Substitutions in a minibinder against thioredoxin

The target is thioredoxin from Streptomycetaceae.

Target sequence: MGGGAPPGHPECAGSPRCSTARHYPRRTERHMATVELTKENFDEVVAGDGLTVIDFWAAWCGPCRQFAPTFERVSEATPDVVFAKVDTEAQPELAAAFSISSIPTIMLVRDNVMVYAQPGALRETDLVDLIDQAQGLDMDEVKRKVAEAQAEQAQGAAPSPNGEGPAES

Starting binder sequence: QKRPKYYLFVLIFPDHLPFVILIKNDPDLSVEEIFEEAEKRIRRIAKEFGLDFDELFEQFYRQFEKIFLQ

Predicted structure:
Amino acid sequence: MGGGAPPGHPECAGSPRCSTARHYPRRTERHMATVELTKENFDEVVAGDGLTVIDFWAAWCGPCRQFAPTFERVSEATPDVVFAKVDTEAQPELAAAFSISSIPTIMLVRDNVMVYAQPGALRETDLVDLIDQAQGLDMDEVKRKVAEAQAEQAQGAAPSPNGEGPAES
Amino acid sequence: QKRPKYYLFVLIFPDHLPFVILIKNDPDLSVEEIFEEAEKRIRRIAKEFGLDFDELFEQFYRQFEKIFLQ
Repeated sequence: MGGGAPPGHPECAGSPRCSTARHYPRRTERHMATVELTKENFDEVVAGDGLTVIDFWAAWCGPCRQFAPTFERVSEATPDVVFAKVDTEAQPELAAAFSISSIPTIMLVRDNVMVYAQPGALRETDLVDLIDQAQGLDMDEVKRKVAEAQAEQAQGAAPSPNGEGPAES
Repeated sequence: QKRPKYYLFVLIFPDHLPFVILIKNDPDLSVEEIFEEAEKRIRRIAKEFGLDFDELFEQFYRQFEKIFLQ
């Protein structure tokens, strides 16, 4: 592998073309920019300040298999976003926790907020547009609205030290 | 000063992550069309997660009023 390429490749020193022949395109087994999401790694994969796109699928699902190449292509084009897949046959508890009732289902999660969840595969352009929307969110605004809504709901469940609560009907 | 790129509505419910509905602020989209699209998504969420549509819709409507009716 060093600078001394085999004698059959005199231009290999300093040329990227020499490197491409080594693994000639069986990268499909390992090149996927996607992560298998499991109950064990869920918090680690979706944690942080980034966006995670999740594809819920199963091997018996024809439309899921048809969507998989699109999901992979977008993942390769979008390295700053985590793309994760949940095999619903292997991860029934995770699928149940998200109330998955049909597949494929696409979810986008950012900062522990579901910013999209719908059954059905997406066209590549629609998936790209959706990701762009999710990355453009003002998450400080989202978090404020979530906290406000949670405070309003909690007013009925527990007494507030400050009286009636943040909002009245 | 500028209108937002998206209208943002948050839905919360027990034992689930908070959910956001985003509707692009297309200048050709009427307020009625925004309302109808949001209602459609809320109905889908309620069905998908087995949740009470009326409770989610009330959360949405309070936010809708603040944006468009006040």

All structures and effects described here are computed predictions, not measurements, and real binding may differ.

1. For the L17D mutant, binding to the target probably deteriorates sharply relative to the starting design, which is the first reference. The binder's Leu17 sits in a loop and rests against target Asn112. With aspartate there, the binder cannot be placed reliably on the target. A plausible cause is the cost of moving a charge out of water into a site that held a nonpolar side chain.

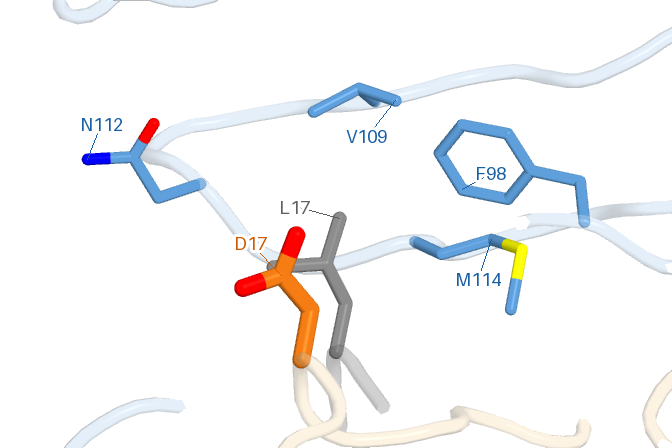
L17D beside target Phe98, Val109, Asn112 and Met114, with the old side chain in gray, the new one in orange and target residues in blue. Here and below, any dashes link polar atoms that lie close in one sampled model; some don't hold up in repeat predictions, and the text doesn't count them.

2. The V10W+I12M mutant is thought to be far less able to bind the target. In the reference, Val10 on the binder's first strand meets target Lys145 and Val146, while loop residue Ile12 lies against Ala149, Gln150 and Gln153 further along the same target helix. No dependable complex emerges for the mutant. Tryptophan may be too bulky to replace valine, but its effect cannot be separated from that of the methionine.

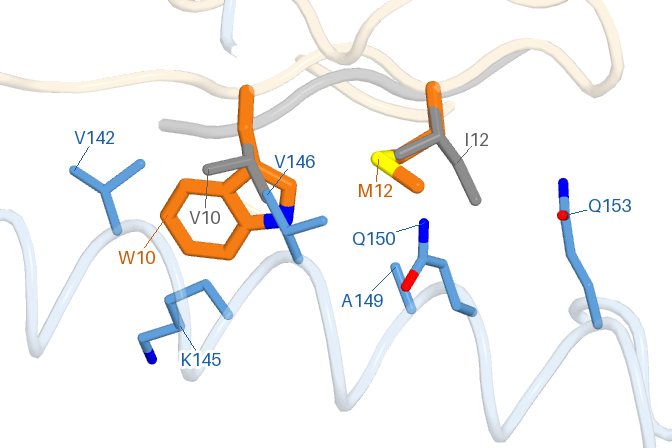
V10W+I12M with target Val142, Lys145, Val146, Ala149, Gln150 and Gln153.

3. V10S+V20F is predicted to weaken binding greatly. Val20, on the binder's second strand, touches target Val113 and Val115 and shares a backbone hydrogen bond with Met114. Phenylalanine could crowd this strand pairing, while serine at position 10 offers less nonpolar surface to target Lys145 and Val146. The mutant's placement is too uncertain to check either idea.

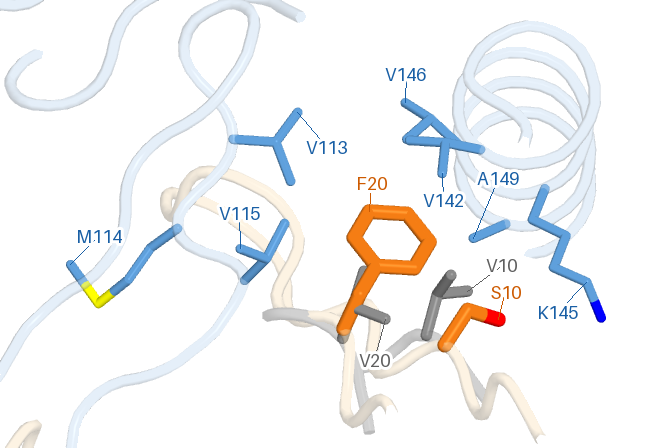
V10S+V20F with target Val113, Met114, Val115, Lys145 and Val146.

4. What V10D+H16T produces is much weaker predicted binding. The binder's loop residue His16 only grazes target Ser99, whereas Val10 is seated against the target helix. This makes aspartate, which is charged and a poor strand former, the likelier cause. However, no trustworthy bound arrangement is found, and the threonine may also contribute.

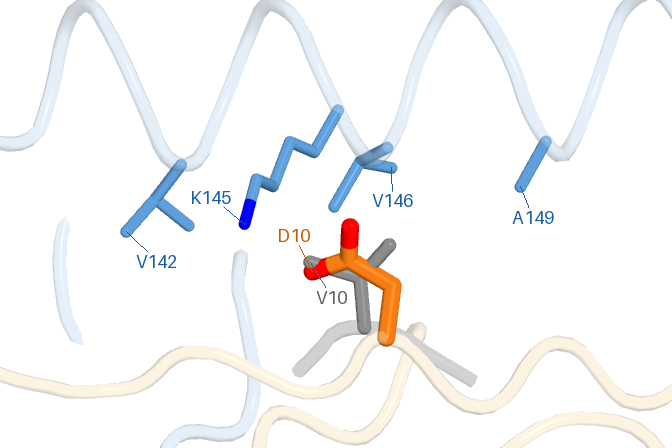
V10D facing target Val142, Lys145, Val146 and Ala149.

5. For the V20S+F49L mutant, binding probably deteriorates severely. Phe49, on the binder's first helix, covers target Ser99, Met107, Met114 and Ala117, and Val20 lies against target Val113 and Val115. Both substitutions take nonpolar surface away from this largely hydrophobic patch, which may be why the mutant has no convincing position on the target. Neither can be blamed individually.

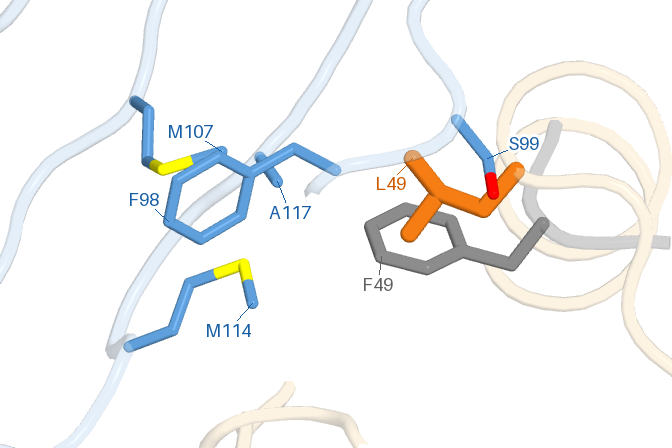
F49L among target Phe98, Ser99, Met107, Met114 and Ala117.

6. I12W+R41N is thought to leave the binder less able to bind the target. Trp12 reaches the same target residues as isoleucine: Ala149, Gln150 and Gln153. On the binder's first helix, Arg41 only brushes target Gln118, and Asn41 has no lasting partner. These small contact changes do not explain the decline. The starting design remains the reference.

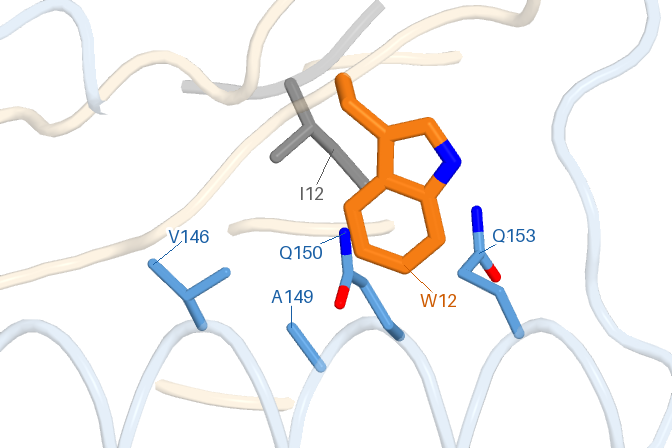
I12W alongside target Val146, Ala149, Gln150 and Gln153.

7. L22I is predicted to strengthen binding greatly. On the binder's second strand, Leu22 touches only target Leu137, while isoleucine also reaches Val115 and Gln133. Elsewhere, binder Val10, Leu17 and Gln59 gain contact with target Ala149, Val109 and Gln153, respectively, while binder Leu8 loses Val142 and Val20 loses Val115. Isoleucine branches at its beta carbon, a shape that favors strands, so it may steady the paired strand and seat the whole binder better. This mutant becomes the reference.

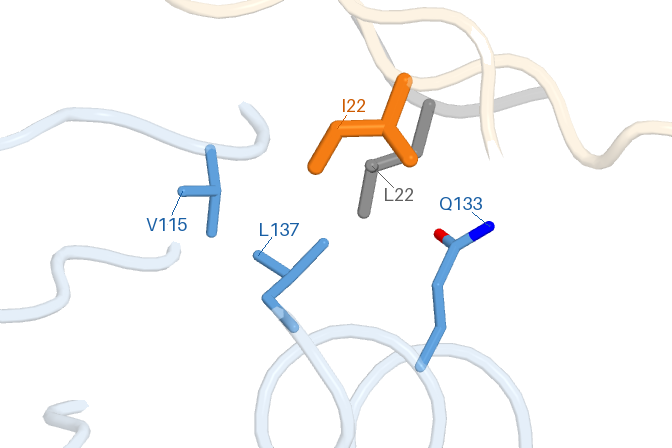
L22I next to target Val115, Gln133 and Leu137.

8. What P18G+E48D is expected to produce is far weaker binding. The binder's loop residue Pro18 leans on target Val146 and forms a backbone hydrogen bond with Met114. Glu48, on the first helix, hydrogen bonds to target Ser101 and touches Pro119. Glycine may loosen the loop leading into the paired strand, and aspartate has a shorter reach than glutamate, but without a reliable model of the complex both explanations are tentative.

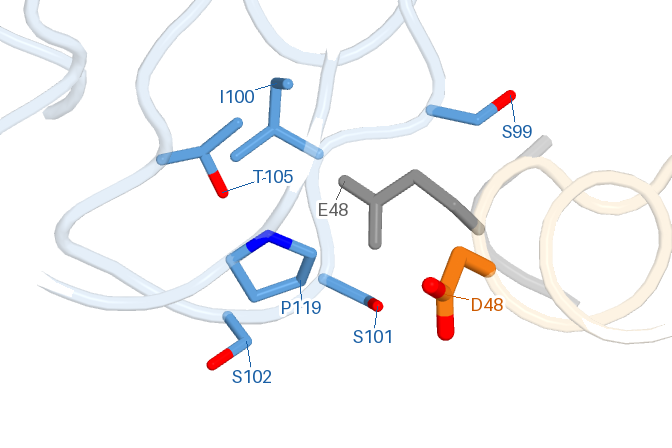
E48D near target Ser99, Ser101, Ser102 and Pro119.

9. For the L17Q mutant, binding to the target probably falls steeply. In the current reference, binder Leu17 nestles among target Val109, Asn112 and Met114. Glutamine forms a hydrogen bond to Asn112 but gives up that packing. The polar bond seems a poor exchange for hydrophobic contact, in keeping with the L17D result.

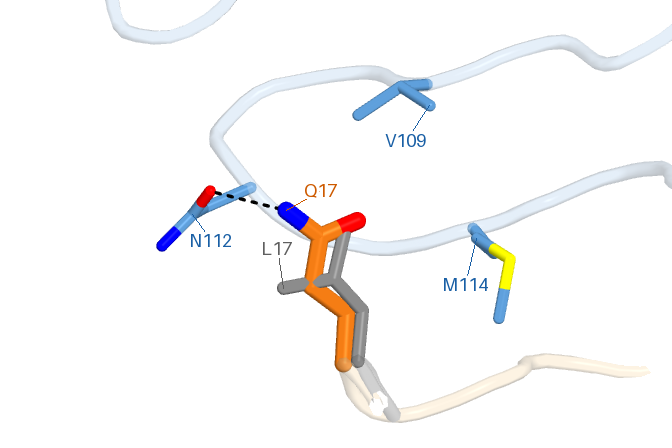
L17Q with target Val109, Asn112 and Met114.

10. The K66R mutant is thought to be about as able to bind as the reference. Lys66, on the binder's second helix, forms salt bridges with target Glu148 and Glu152. Arginine keeps the positive charge but pairs only with Glu152, and binder Leu17 also slips away from target Val109. Neither loss appears costly here. The substitution is not carried forward.

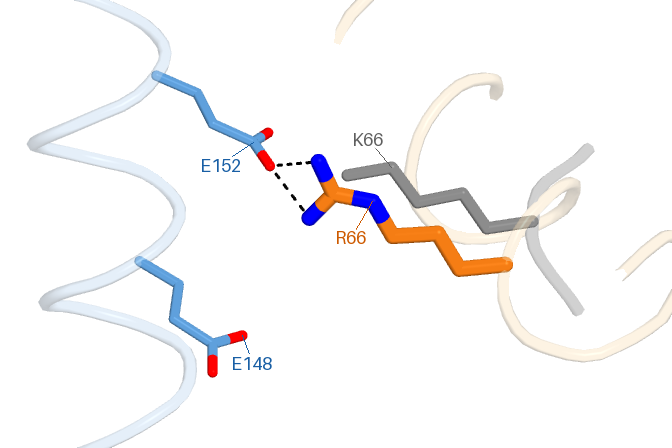
K66R opposite target Glu148 and Glu152.

11. I22T leaves predicted binding essentially unchanged. Binder Thr22 still touches target Gln133 and Leu137 but not Val115, which binder Val20 picks up again. Threonine is smaller and more polar than isoleucine, yet shares the beta branch that leucine lacks. This suggests that shape matters more than hydrophobicity at this strand position. The reference keeps Ile22.

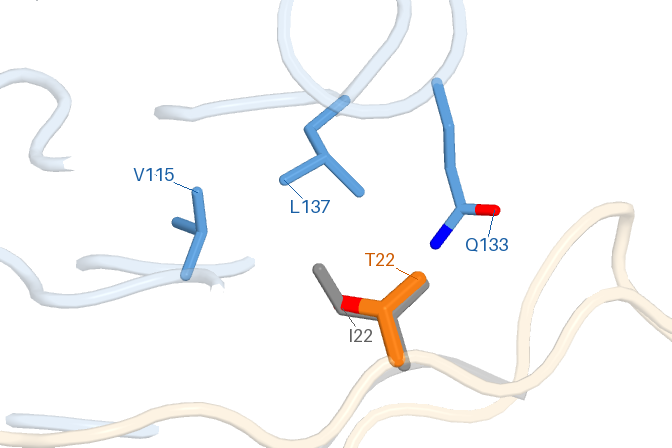
I22T beside target Val115, Gln133 and Leu137.

12. What H16Q+E48N produces is tighter predicted binding. Binder His16 hydrogen bonds to target Ser99 in the reference, whereas Gln16 bonds to the backbone of Ala97 and lies against Phe98. Binder Asn48 keeps the contact with target Pro119 but loses the glutamate's hydrogen bond to Ser101. The gain could come from the flexible glutamine finding a better fit, from removing a charge at position 48, or from both. The pair enters the reference.

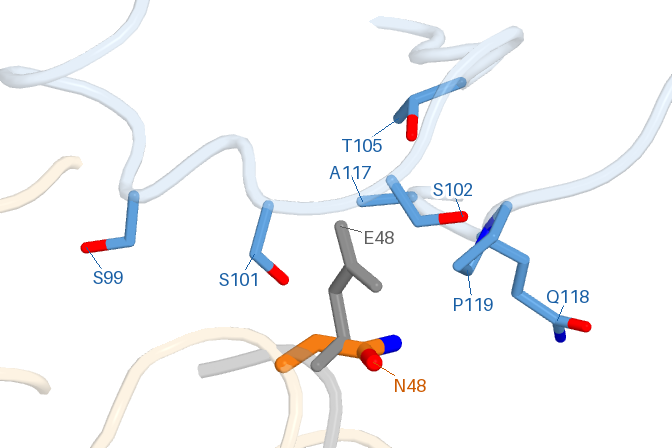
E48N near target Ser101, Ala117, Gln118 and Pro119.

13. For the V10I+F19Y mutant, binding to the target probably improves. Binder Ile10 meets target Lys145, Val146 and Ala149 as valine does, with slightly more nonpolar bulk. On the second strand, Tyr19 preserves the ring's contacts with target Met114, Tyr116 and Ala117 and adds a hydrogen bond to the Ala117 backbone. Each substitution plausibly refines an existing fit, though their separate contributions are unknown. Both are carried into the new reference.

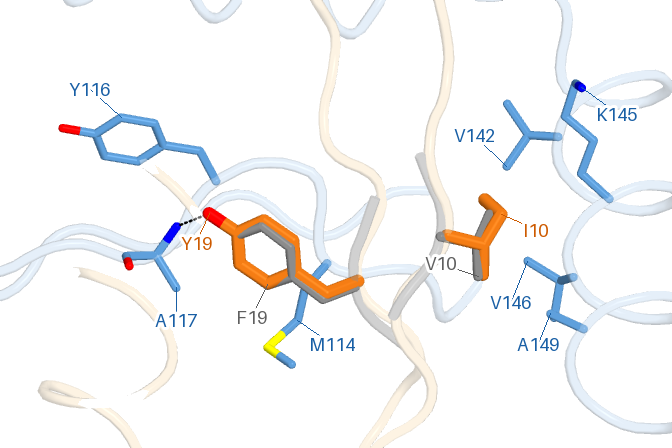
V10I+F19Y with target Met114, Tyr116, Ala117, Lys145, Val146 and Ala149.

14. L17N is thought to leave the binder less able to bind. Asn17 stays against target Asn112 and Met114 but no longer reaches Val109. Binder Gln16 also loses target Phe98, and binder Lys66 loses its salt bridge to Glu148. As with aspartate and glutamine, a polar group seems ill suited to this partly hydrophobic site, and Leu17 stays.

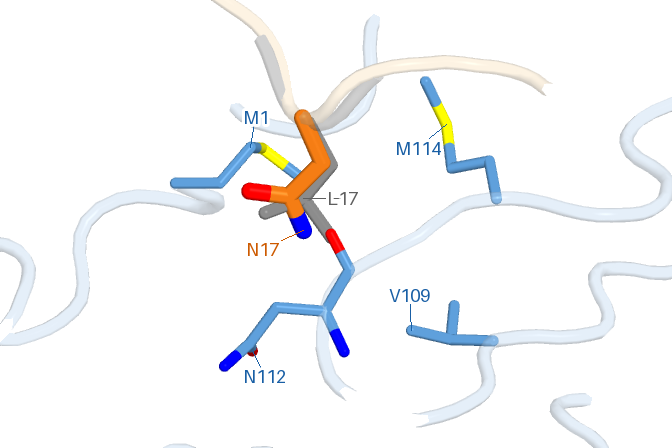
L17N among target Val109, Asn112 and Met114.

15. L17M+K66R leaves computed binding about the same. Binder Met17 retains target Val109, Asn112 and Met114 and extends to Phe98 and Val113, while binder Gln16 gains contact with Met114. Arg66 again pairs with target Glu152 alone. Methionine appears to be an adequate nonpolar replacement for leucine, but its wider reach brings no evident gain in this combination, so the reference stands.

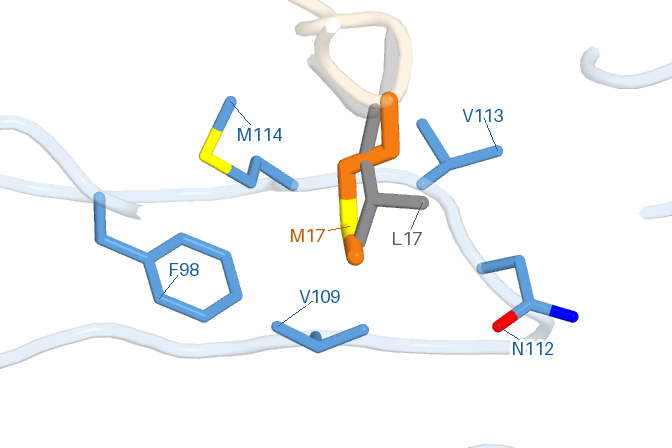
L17M with target Phe98, Val109, Asn112, Val113 and Met114.

16. What K66R alone produces in the current reference is virtually unaltered predicted binding. The binder's arginine holds the salt bridge to target Glu152 and gives up the one to Glu148. Since this change is neutral by itself, the methionine in the preceding mutant is probably close to neutral as well. Lys66 is retained.

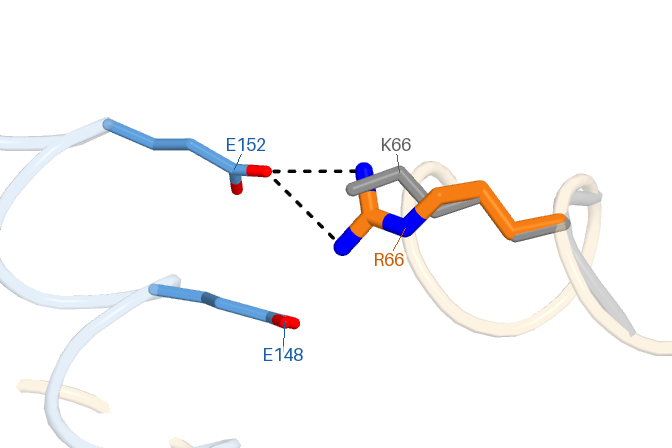
K66R beside target Glu148 and Glu152.

17. For the I10E mutant, binding probably deteriorates. Binder Glu10 still touches target Lys145 and Val146 but loses Ala149, and no salt bridge to Lys145 appears. The neighboring binder Leu8 loses target Glu141 and Lys145. Contact with target Val115 passes from binder Val20 to Ile22, and binder Gln16 gains Met114. A charged side chain seems to loosen the first strand's hold on the target helix, so the reference keeps Ile10.

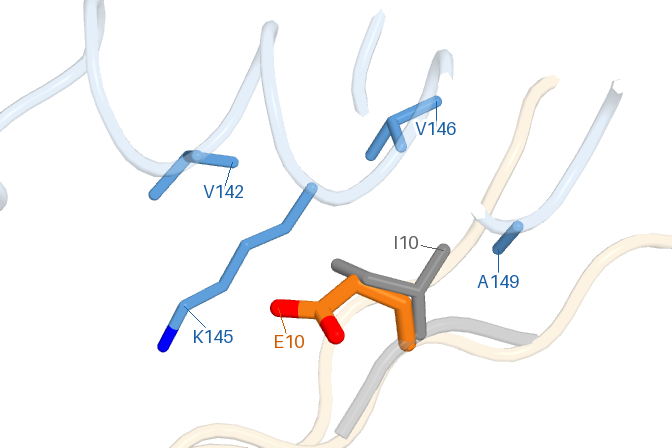
I10E facing target Val142, Lys145, Val146 and Ala149.

18. The R41K+K66R mutant is thought to bind about as well as the reference. Neither arginine nor lysine at binder position 41 makes persistent contact with the target, and Arg66 once more keeps target Glu152 while releasing Glu148. Both substitutions conserve charge, which may explain why they are tolerated. Neither is adopted.

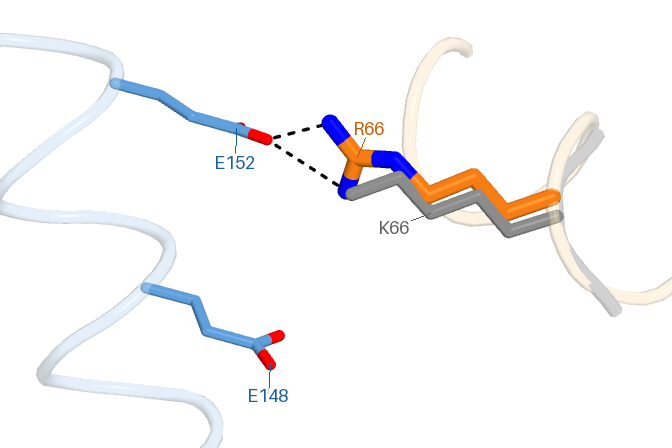
K66R with target Glu148 and Glu152.

The best design overall is mutant 13, which carries V10I+H16Q+F19Y+L22I+E48N. It is predicted to bind far better than the starting design, and its interface is modelled with confidence.

Final binder sequence: QKRPKYYLFILIFPDQLPYVIIIKNDPDLSVEEIFEEAEKRIRRIAKNFGLDFDELFEQFYRQFEKIFLQ

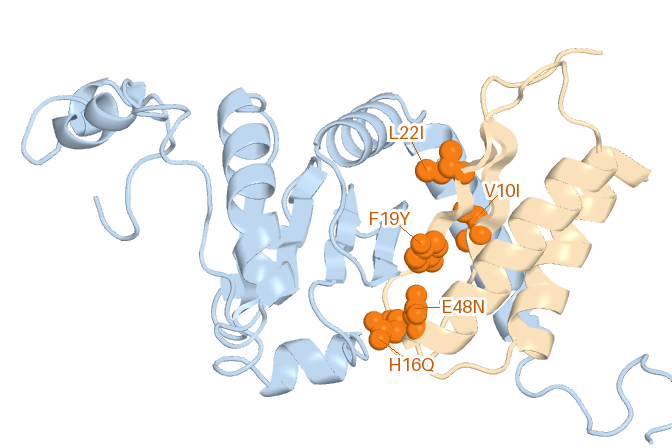
The whole final complex, with the target in pale blue, the binder in pale orange and the side chains changed by V10I+H16Q+F19Y+L22I+E48N as orange spheres.

The predictions favor a binder that pairs a strand with the target's strand at Met114, through the backbones of binder Pro18 and Val20, and surrounds that pairing with mostly nonpolar side chains. Binder position 17 needs a hydrophobic residue, with leucine or methionine serving against target Val109, Asn112 and Met114. Position 22 does best with a beta-branched residue, isoleucine or threonine, beside target Gln133 and Leu137. Binder Tyr19 and Phe49 lay aromatic rings over target Met114 and Ala117.

Along the target helix, the favored design presents aliphatic Leu8, Ile10 and Ile12, with lysine or arginine equally acceptable at position 66 near target Glu152. The binder's neutral amides Gln16 and Asn48 are favored as a pair, as are Ile10 and Tyr19.

The clearest things to avoid are polar or charged side chains at binder position 17 and an acidic one at position 10. Tryptophan at 10 or 12, serine at 10 or 20, phenylalanine at 20, glycine at 18 and leucine at 49 also look unfavorable, although each is seen only alongside another substitution. An added hydrogen bond is favored where the nonpolar packing is kept, and disfavored where it replaces that packing.